Student: The target is an Rrf2 family transcriptional regulator from Planctomycetota bacterium.

Target sequence: MLQITKRVDYALIALTHLALHPGERFSARGLAEAYHLSKPLMANVLKALVPEGLVRSVRGTKGGYELVADPAKVTVGRLVELLEGPLQLADCVGQGALDPLACQVTRVCPVKHSVFKIHLRIRDVLYGQSIADLARDASRPGESLPVVRSSSAYGGTP

Starting minibinder: SRRFERHLRAVMAEARQYYEYLAFEHGLEIDEEEMERFLQAEGEEFYEENARPPRGMVLRMERFSRELMKAIERIIEELRRRQQQ

Computed backbone of the complex, before any changes:
Amino acid sequence: MLQITKRVDYALIALTHLALHPGERFSARGLAEAYHLSKPLMANVLKALVPEGLVRSVRGTKGGYELVADPAKVTVGRLVELLEGPLQLADCVGQGALDPLACQVTRVCPVKHSVFKIHLRIRDVLYGQSIADLARDASRPGESLPVVRSSSAYGGTP
Amino acid sequence: SRRFERHLRAVMAEARQYYEYLAFEHGLEIDEEEMERFLQAEGEEFYEENARPPRGMVLRMERFSRELMKAIERIIEELRRRQQQ
């Protein structure tokens, strides 16, 4: 699967936004509206990030989500594996041992070492990109970002 | 939990492939039973210490994977010295 899922897209958008506004809280609804995204999916994604220590959820009128992890240490690879499970490039690499019947293919695959090398390079690329990197790219001169109302600054008004 | 066990199995599968890949890259012969005993011991130790649904599971898995790959590199380096003397 060489496609970033919608869940990962939403997480990247939300975490990048939070990294650009350190110490501020934003509701899932507010983020979804500002970026023209699904409100239920954004809420689901943000909720999934809480147990991993990436964001904190605060209830109430000044509530919302805020970034608590160091954005330089939150990688795209970690988010992919958090939301979609272990990285899986092909049946003969990564998750081959998860299905005992699939293991038979990995024993005789003539390209397994070459494909595994590619897997390692892709893994390095994903784990080499952080939310801090994405936030820097989003901050470049000439980039335009939506203005999103902070829950913590305005009493959590929707 | 099923998610923890599934993720751990994926980490162990990747580690096995890394071990085999490094041996292949250096033209080394490996004892598959010795490799499997090492990997099983590492995986069981991690499972016993982390089987309860811990917060930060993916981060703990990433740290474990990184240390496991470093251990494999040391094993391969020692094997390289022994088989190339």

Tutor: Every structure and binding outcome here is a computational prediction, not a measurement.

Student: In the binder's first helix, Glu20 forms a salt bridge with target Lys112. What does E20I do?

Tutor: Predicted affinity stays about the same, and the starting design remains the incumbent. Ile20 gives up the bridge and only grazes target His113, which suggests that this charge pair contributes little.

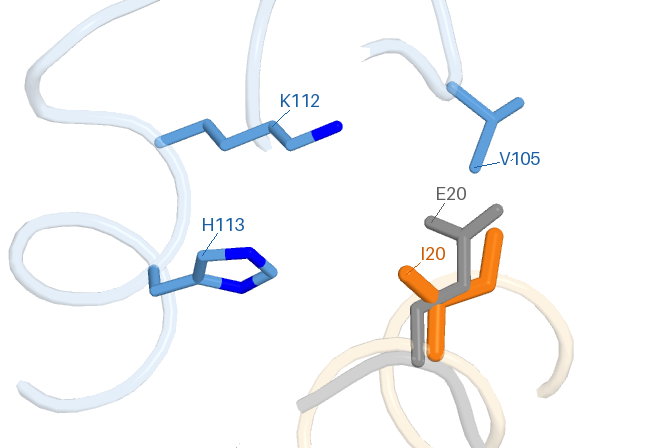
E20I near target Lys112 and His113, with the old side chain gray, the new one orange and target residues blue. Each close-up shows one of several predicted models, with close polar atoms joined by dashes; a bond that most other predictions lack is treated as absent in the text.

Student: Ala13, in the same helix, just brushes target Gly94 and Ala97. How does A13S fare?

Tutor: It leaves predicted affinity essentially unchanged, so alanine stays. Ser13 makes no lasting contact with the target, and its hydroxyl apparently finds nothing useful to do.

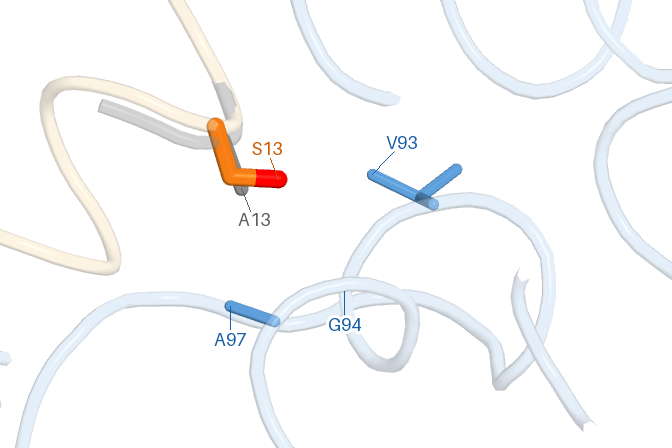
A13S beside target Val93, Gly94 and Ala97.

Student: Further along that helix, Tyr18 rests against target Phe116 and Leu120. What about Y18F?

Tutor: Predicted affinity decreases sharply, and tyrosine is kept. The variant has no reliable bound arrangement from which to read new contacts. Only a hydroxyl is removed, so that group seems important, although tyrosine's contacts with the target don't explain why.

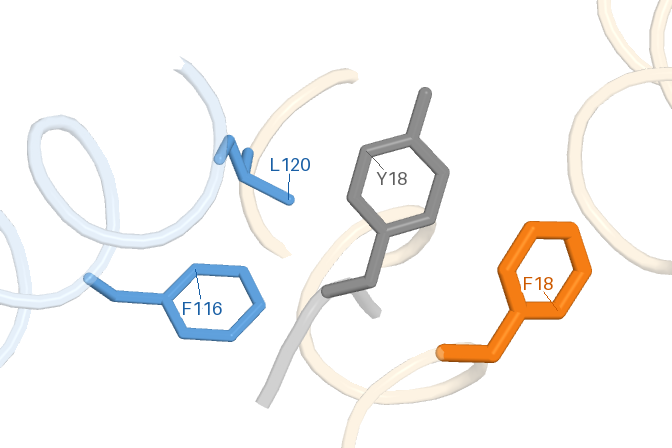
Y18F laid onto the earlier design's pose, with target Phe116 and Leu120.

Student: In the binder's third helix, Val58 lies against target Glu52, Glu81 and Leu82, and its backbone hydrogen-bonds to Glu52. What happens with V58I?

Tutor: Predicted affinity increases, making this variant the incumbent. Ile58 keeps those contacts and also reaches target Arg78, so the extra carbon probably fills the site better. Elsewhere, binder His7 gains packing against target Glu81 and Gly85, and binder Arg55 against target Gly53, while binder Glu14 and Tyr21 lose some.

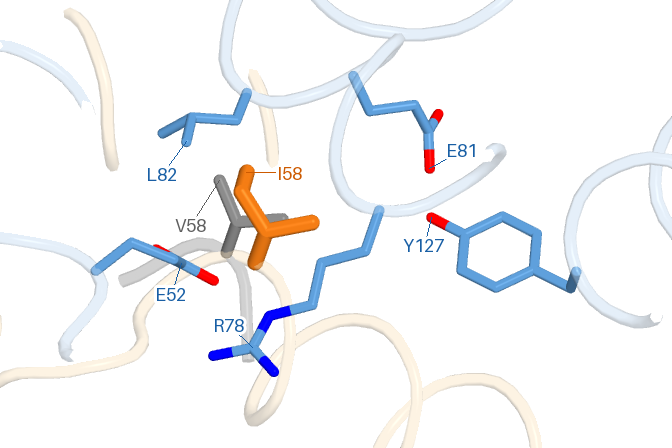
V58I among target Glu52, Arg78, Glu81 and Leu82.

Student: A turn further on, binder Glu62 leans on target Tyr127. What follows from E62Q?

Tutor: A decrease in predicted affinity, so glutamate stays. Gln62 packs against target Arg78 and Tyr127 and hydrogen-bonds to Glu81 and Tyr127, but other contacts disappear, including that of binder Ile58 with target Arg78. Added hydrogen bonds need not help, since polar groups must shed water to form them. A negative charge may also suit this spot near target Arg78 and Arg123.

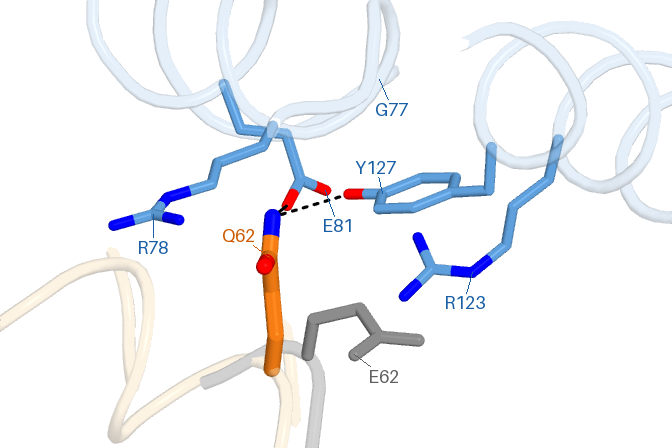
E62Q with target Arg78, Glu81, Arg123 and Tyr127.

Student: Binder Ile58 now sits against target Glu52, Arg78, Glu81 and Leu82. How does I58S compare?

Tutor: Predicted affinity decreases, and the incumbent stands. Ser58 keeps the backbone bond, still touches target Arg78, and adds hydrogen bonds to Glu52 and Arg78. However, it loses the rest of the packing, and binder His7 parts from target Glu81 and Gly85. Despite its charged residues, this site seems to favor nonpolar bulk, which can rest on their carbon stems and on the leucine.

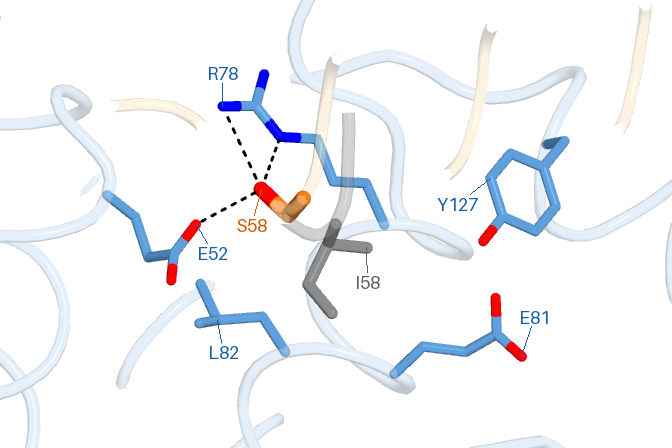
I58S facing target Glu52, Arg78, Glu81 and Leu82.

Student: In the incumbent's first helix, Gln17 touches target Val93 and Phe116 and hydrogen-bonds to the backbone of Gly94. What does Q17M bring?

Tutor: An increase in predicted affinity, and the change is carried forward. Met17 loses the hydrogen bond but stays against Val93 and Phe116. A flexible, nonpolar chain plausibly suits these hydrophobic neighbors better than an amide does. Binder Arg6 also meets target Pro86, while binder Arg55 leaves target Gly53.

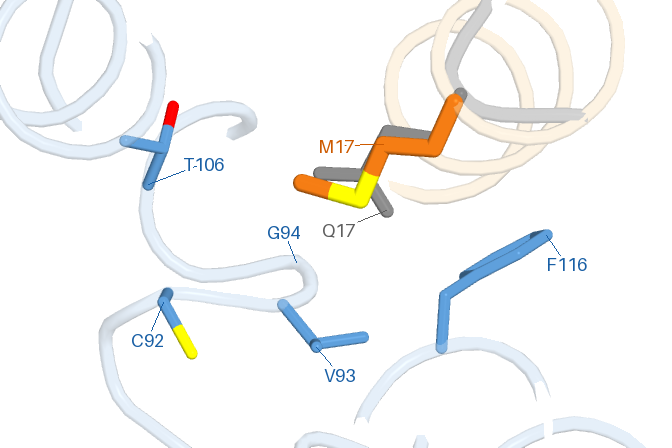
Q17M next to target Val93, Gly94 and Phe116.

Student: Binder Glu62 still rests on target Tyr127. What if the change is E62S?

Tutor: Predicted affinity decreases greatly, so it is dropped. Ser62 scarcely reaches target Glu81 and Tyr127. Nearby, binder Met57 loses its backbone bond to target Glu52, and binder Ile58 its contact with target Arg78. Serine lacks both glutamate's charge and its length, and the missing support may loosen this end of the helix.

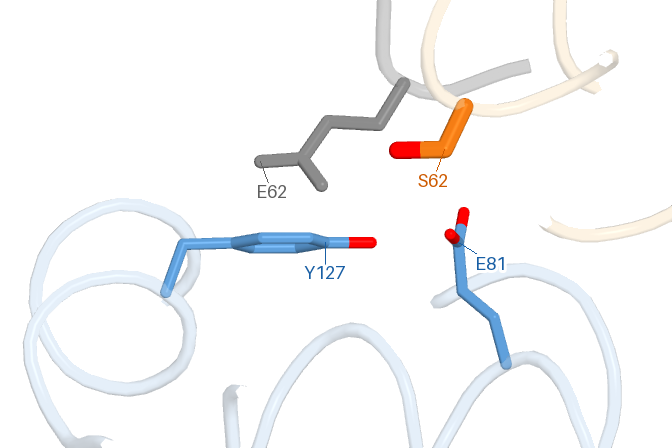
E62S alongside target Glu81 and Tyr127.

Student: Tyr21, in the binder's first helix, contacts target His113, Phe116 and Lys117. How does Y21L turn out?

Tutor: This variant becomes the incumbent, because predicted affinity increases. Leu21 touches the same residues, and binder Glu25 gains a salt bridge with target Lys117. Perhaps the smaller side chain lets the two helices settle together more comfortably.

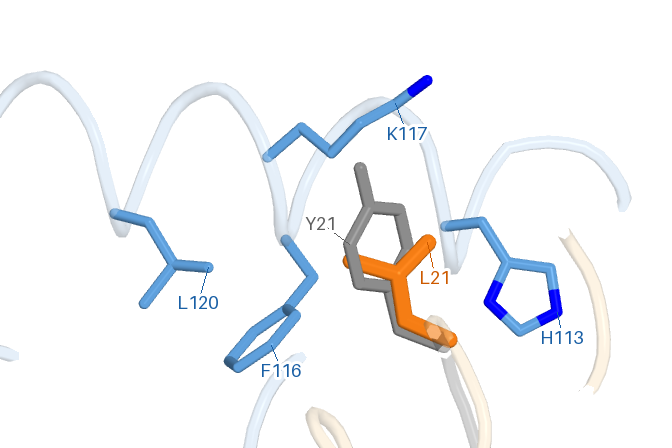
Y21L against target His113, Phe116 and Lys117.

Student: Earlier in that binder helix, Ala10 sits on target Pro86. What is the effect of A10L?

Tutor: Predicted affinity decreases, and alanine is retained. Leu10 reaches target Gly94 and Leu98 as well as Pro86, but binder Arg6, His7 and Glu14 lose packing against target Pro86, Gly85 and His119, respectively. The larger residue may act as a wedge, gaining contacts at its neighbors' expense.

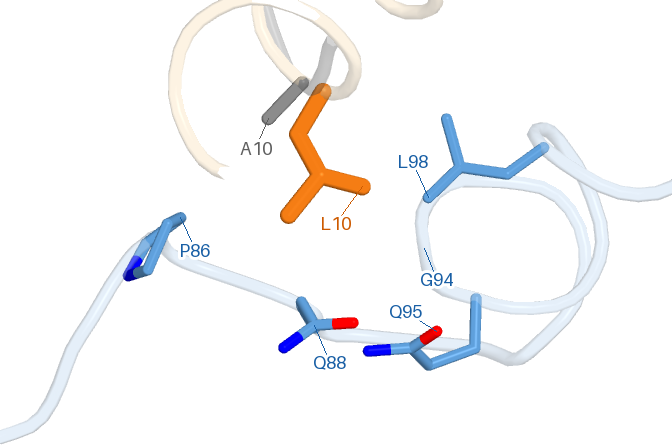
A10L near target Pro86, Gly94 and Leu98.

Student: Binder Glu14, in the first helix, packs against target Phe116 and His119, hydrogen-bonds to His119 and forms a salt bridge with Arg123. Gly56, in a binder loop, shares a backbone hydrogen bond with target Pro51. What do E14L and G56K do together?

Tutor: Predicted affinity decreases steeply, and the incumbent is unchanged. The variant cannot be placed on the target with any certainty. Losing glutamate's polar interactions is a plausible cause, but this variant alone cannot separate the two changes.

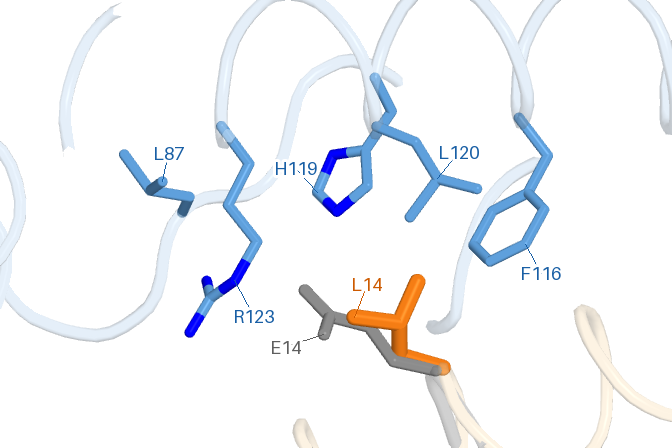
E14L superimposed on the earlier design's pose, with target Phe116, His119 and Arg123.

Student: Near the start of the binder's first helix, His7 lies against target Glu81, Gly85 and Pro86. And H7F?

Tutor: Histidine stays, as predicted affinity decreases. Phe7 touches the same residues, so the contacts don't account for the difference. A polar ring may simply be more at home beside a carboxylate and loop backbone.

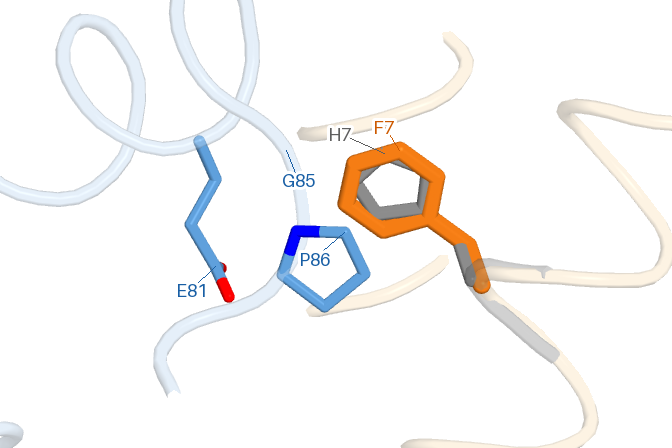
H7F beside target Glu81, Gly85 and Pro86.

Student: E62R reverses the charge where binder Glu62 meets target Tyr127. What results?

Tutor: Predicted affinity decreases, and the variant is set aside. Arg62 still reaches Tyr127, but it also presses against target Arg123, bringing positive charges together, and binder Leu59 loses a backbone bond to target Glu52. Taken with the glutamine and serine variants, this suggests that the position favors both reach and negative charge.

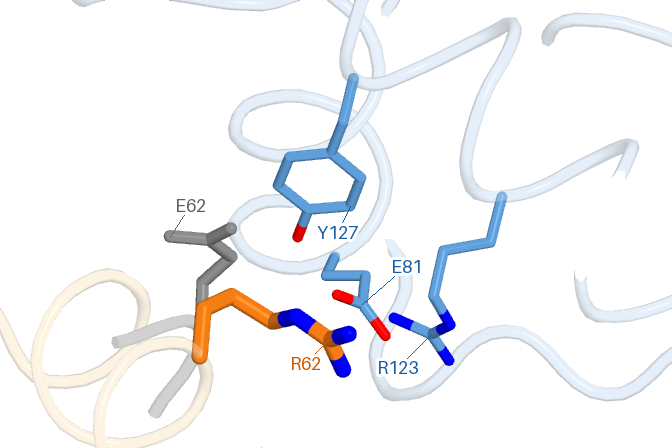
E62R with target Glu81, Arg123 and Tyr127.

Student: Back in the binder loop, Gly56 has its backbone bond to target Pro51. How does G56D do?

Tutor: It decreases predicted affinity and is not kept. Asp56 forms a salt bridge with target Arg78, but the Pro51 bond disappears, as do the backbone bonds from binder Ile58 and Leu59 to target Glu52. The new charge pair may pull this segment out of its hydrogen-bonding position.

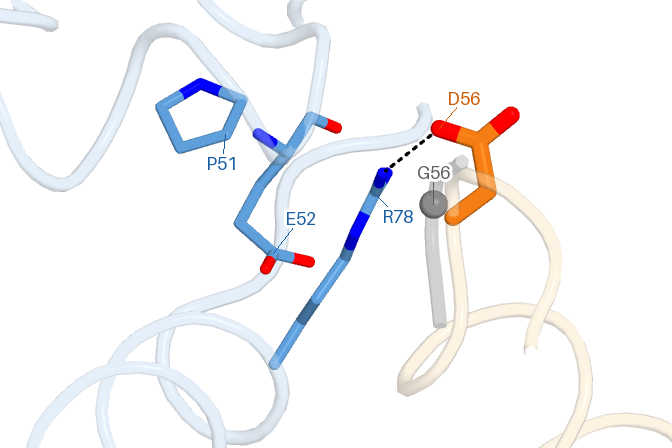
G56D near target Pro51, Glu52 and Arg78.

Student: Suppose G56K is paired with M69K. Binder Gly56 bonds to target Pro51, while Met69, in the binder's third helix, only skims target Leu120.

Tutor: Predicted affinity increases, and both changes enter the incumbent. Lys56 preserves the backbone bond and adds packing against target Glu52 and Gly53. Lys69 lies near target Arg123, a pairing of like charges that looks unhelpful. The loop contacts could explain the gain, but neither change is tested alone, so neither can take the credit. Lys56 is at least tolerated here, which points toward E14L in the earlier pair's decrease.

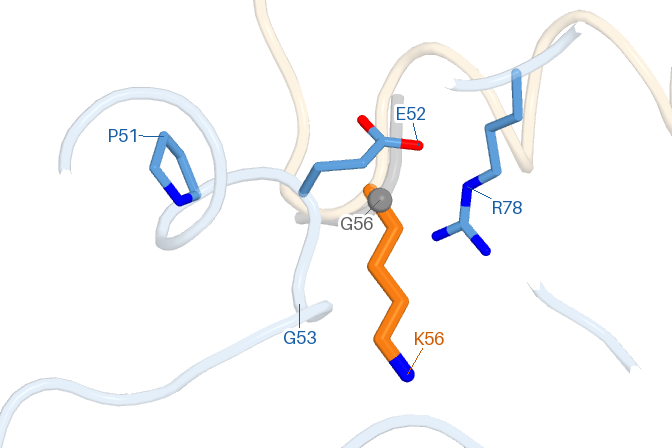
G56K alongside target Pro51, Glu52 and Gly53.

Student: Binder Met17 nestles against target Val93 and Phe116. What comes of M17I?

Tutor: Predicted affinity decreases, so methionine remains. Ile17 keeps both contacts and adds target Lys112, while binder Arg9 loses target Leu98. Being hydrophobic is apparently not enough. Isoleucine branches close to the backbone and may fit less easily than the slender methionine.

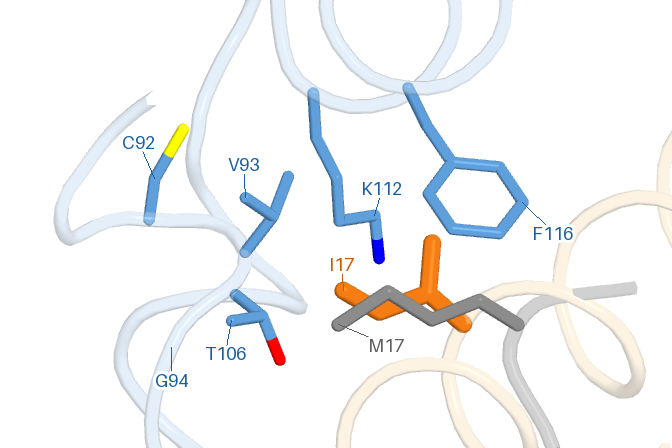
M17I among target Val93, Lys112 and Phe116.

Student: Binder Ile58 still contacts target Glu52, Arg78, Glu81 and Leu82. What does I58S do in the present incumbent?

Tutor: This time the decrease in predicted affinity is large, and isoleucine stays. Ser58 again hydrogen-bonds to target Glu52 and Arg78, but retains none of the packing. Binder Arg6 and His7 also lose contacts. The repeated result supports the idea that bulk here helps seat the first helix too.

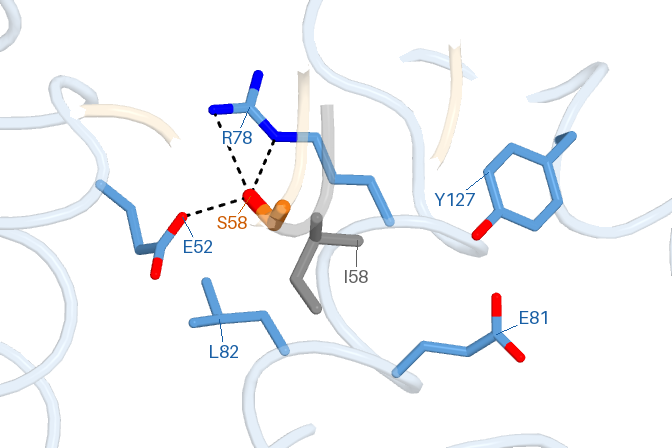
I58S surrounded by target Glu52, Arg78, Glu81 and Leu82.

Student: Binder Glu14 touches target Phe116, hydrogen-bonds to His119 and pairs with Arg123. What about E14V?

Tutor: Predicted affinity decreases sharply, and the incumbent holds. No dependable bound arrangement emerges. Valine can form neither the hydrogen bond nor the salt bridge, and together with the variant containing E14L, this suggests that those interactions anchor the helix.

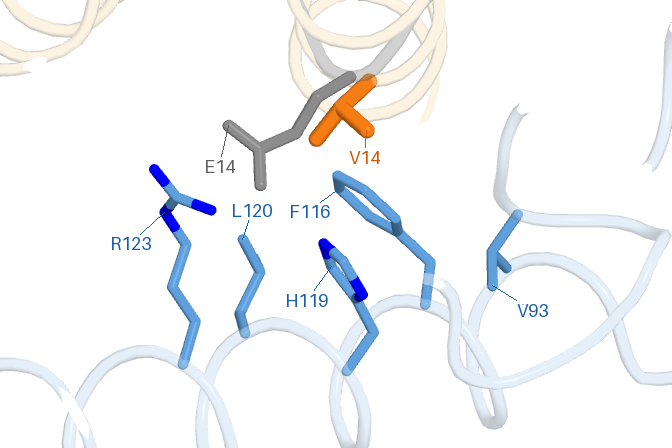
E14V overlaid on the earlier design's pose, with target Phe116, His119 and Arg123.

Student: Which design is best overall?

Tutor: The one carrying Q17M, Y21L, G56K, V58I and M69K. Its predicted affinity is far higher than the starting design's, and its interface is modelled with confidence.

Its sequence is: SRRFERHLRAVMAEARMYYELLAFEHGLEIDEEEMERFLQAEGEEFYEENARPPRKMILRMERFSRELKKAIERIIEELRRRQQQ

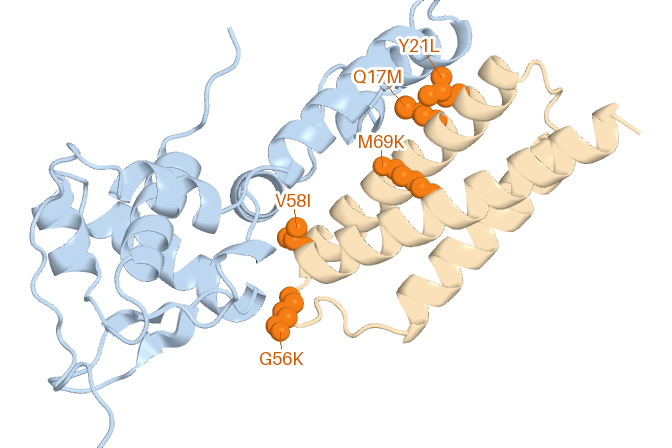
The whole final complex, with the target pale blue, the binder pale orange and side chains that differ from the start as orange spheres.

Student: So what does this target want from a binder?

Tutor: The predictions favor a first helix that surrounds target Phe116 with a flexible methionine at 17, tyrosine at 18 and leucine at 21, while glutamate at 14 engages target His119 and Arg123. Against the target loop around Pro86, they favor a polar histidine at binder position 7 and a small alanine at 10.

In the binder's loop and third helix, they favor backbone hydrogen bonds from positions 56 to 59 to target Pro51 and Glu52, nonpolar isoleucine at 58, and glutamate at 62 against target Tyr127. The lysines at binder positions 56 and 69 are supported only as a pair, and positions 13 and 20 seem indifferent to the changes tried.

They argue against nonpolar replacements at binder position 14, phenylalanine at 7 or 18, bulk at 10, isoleucine at 17, aspartate at 56, serine at 58 and loss of the acid at 62. A new hydrogen bond or salt bridge tends not to raise predicted affinity here when it costs existing packing or backbone bonds.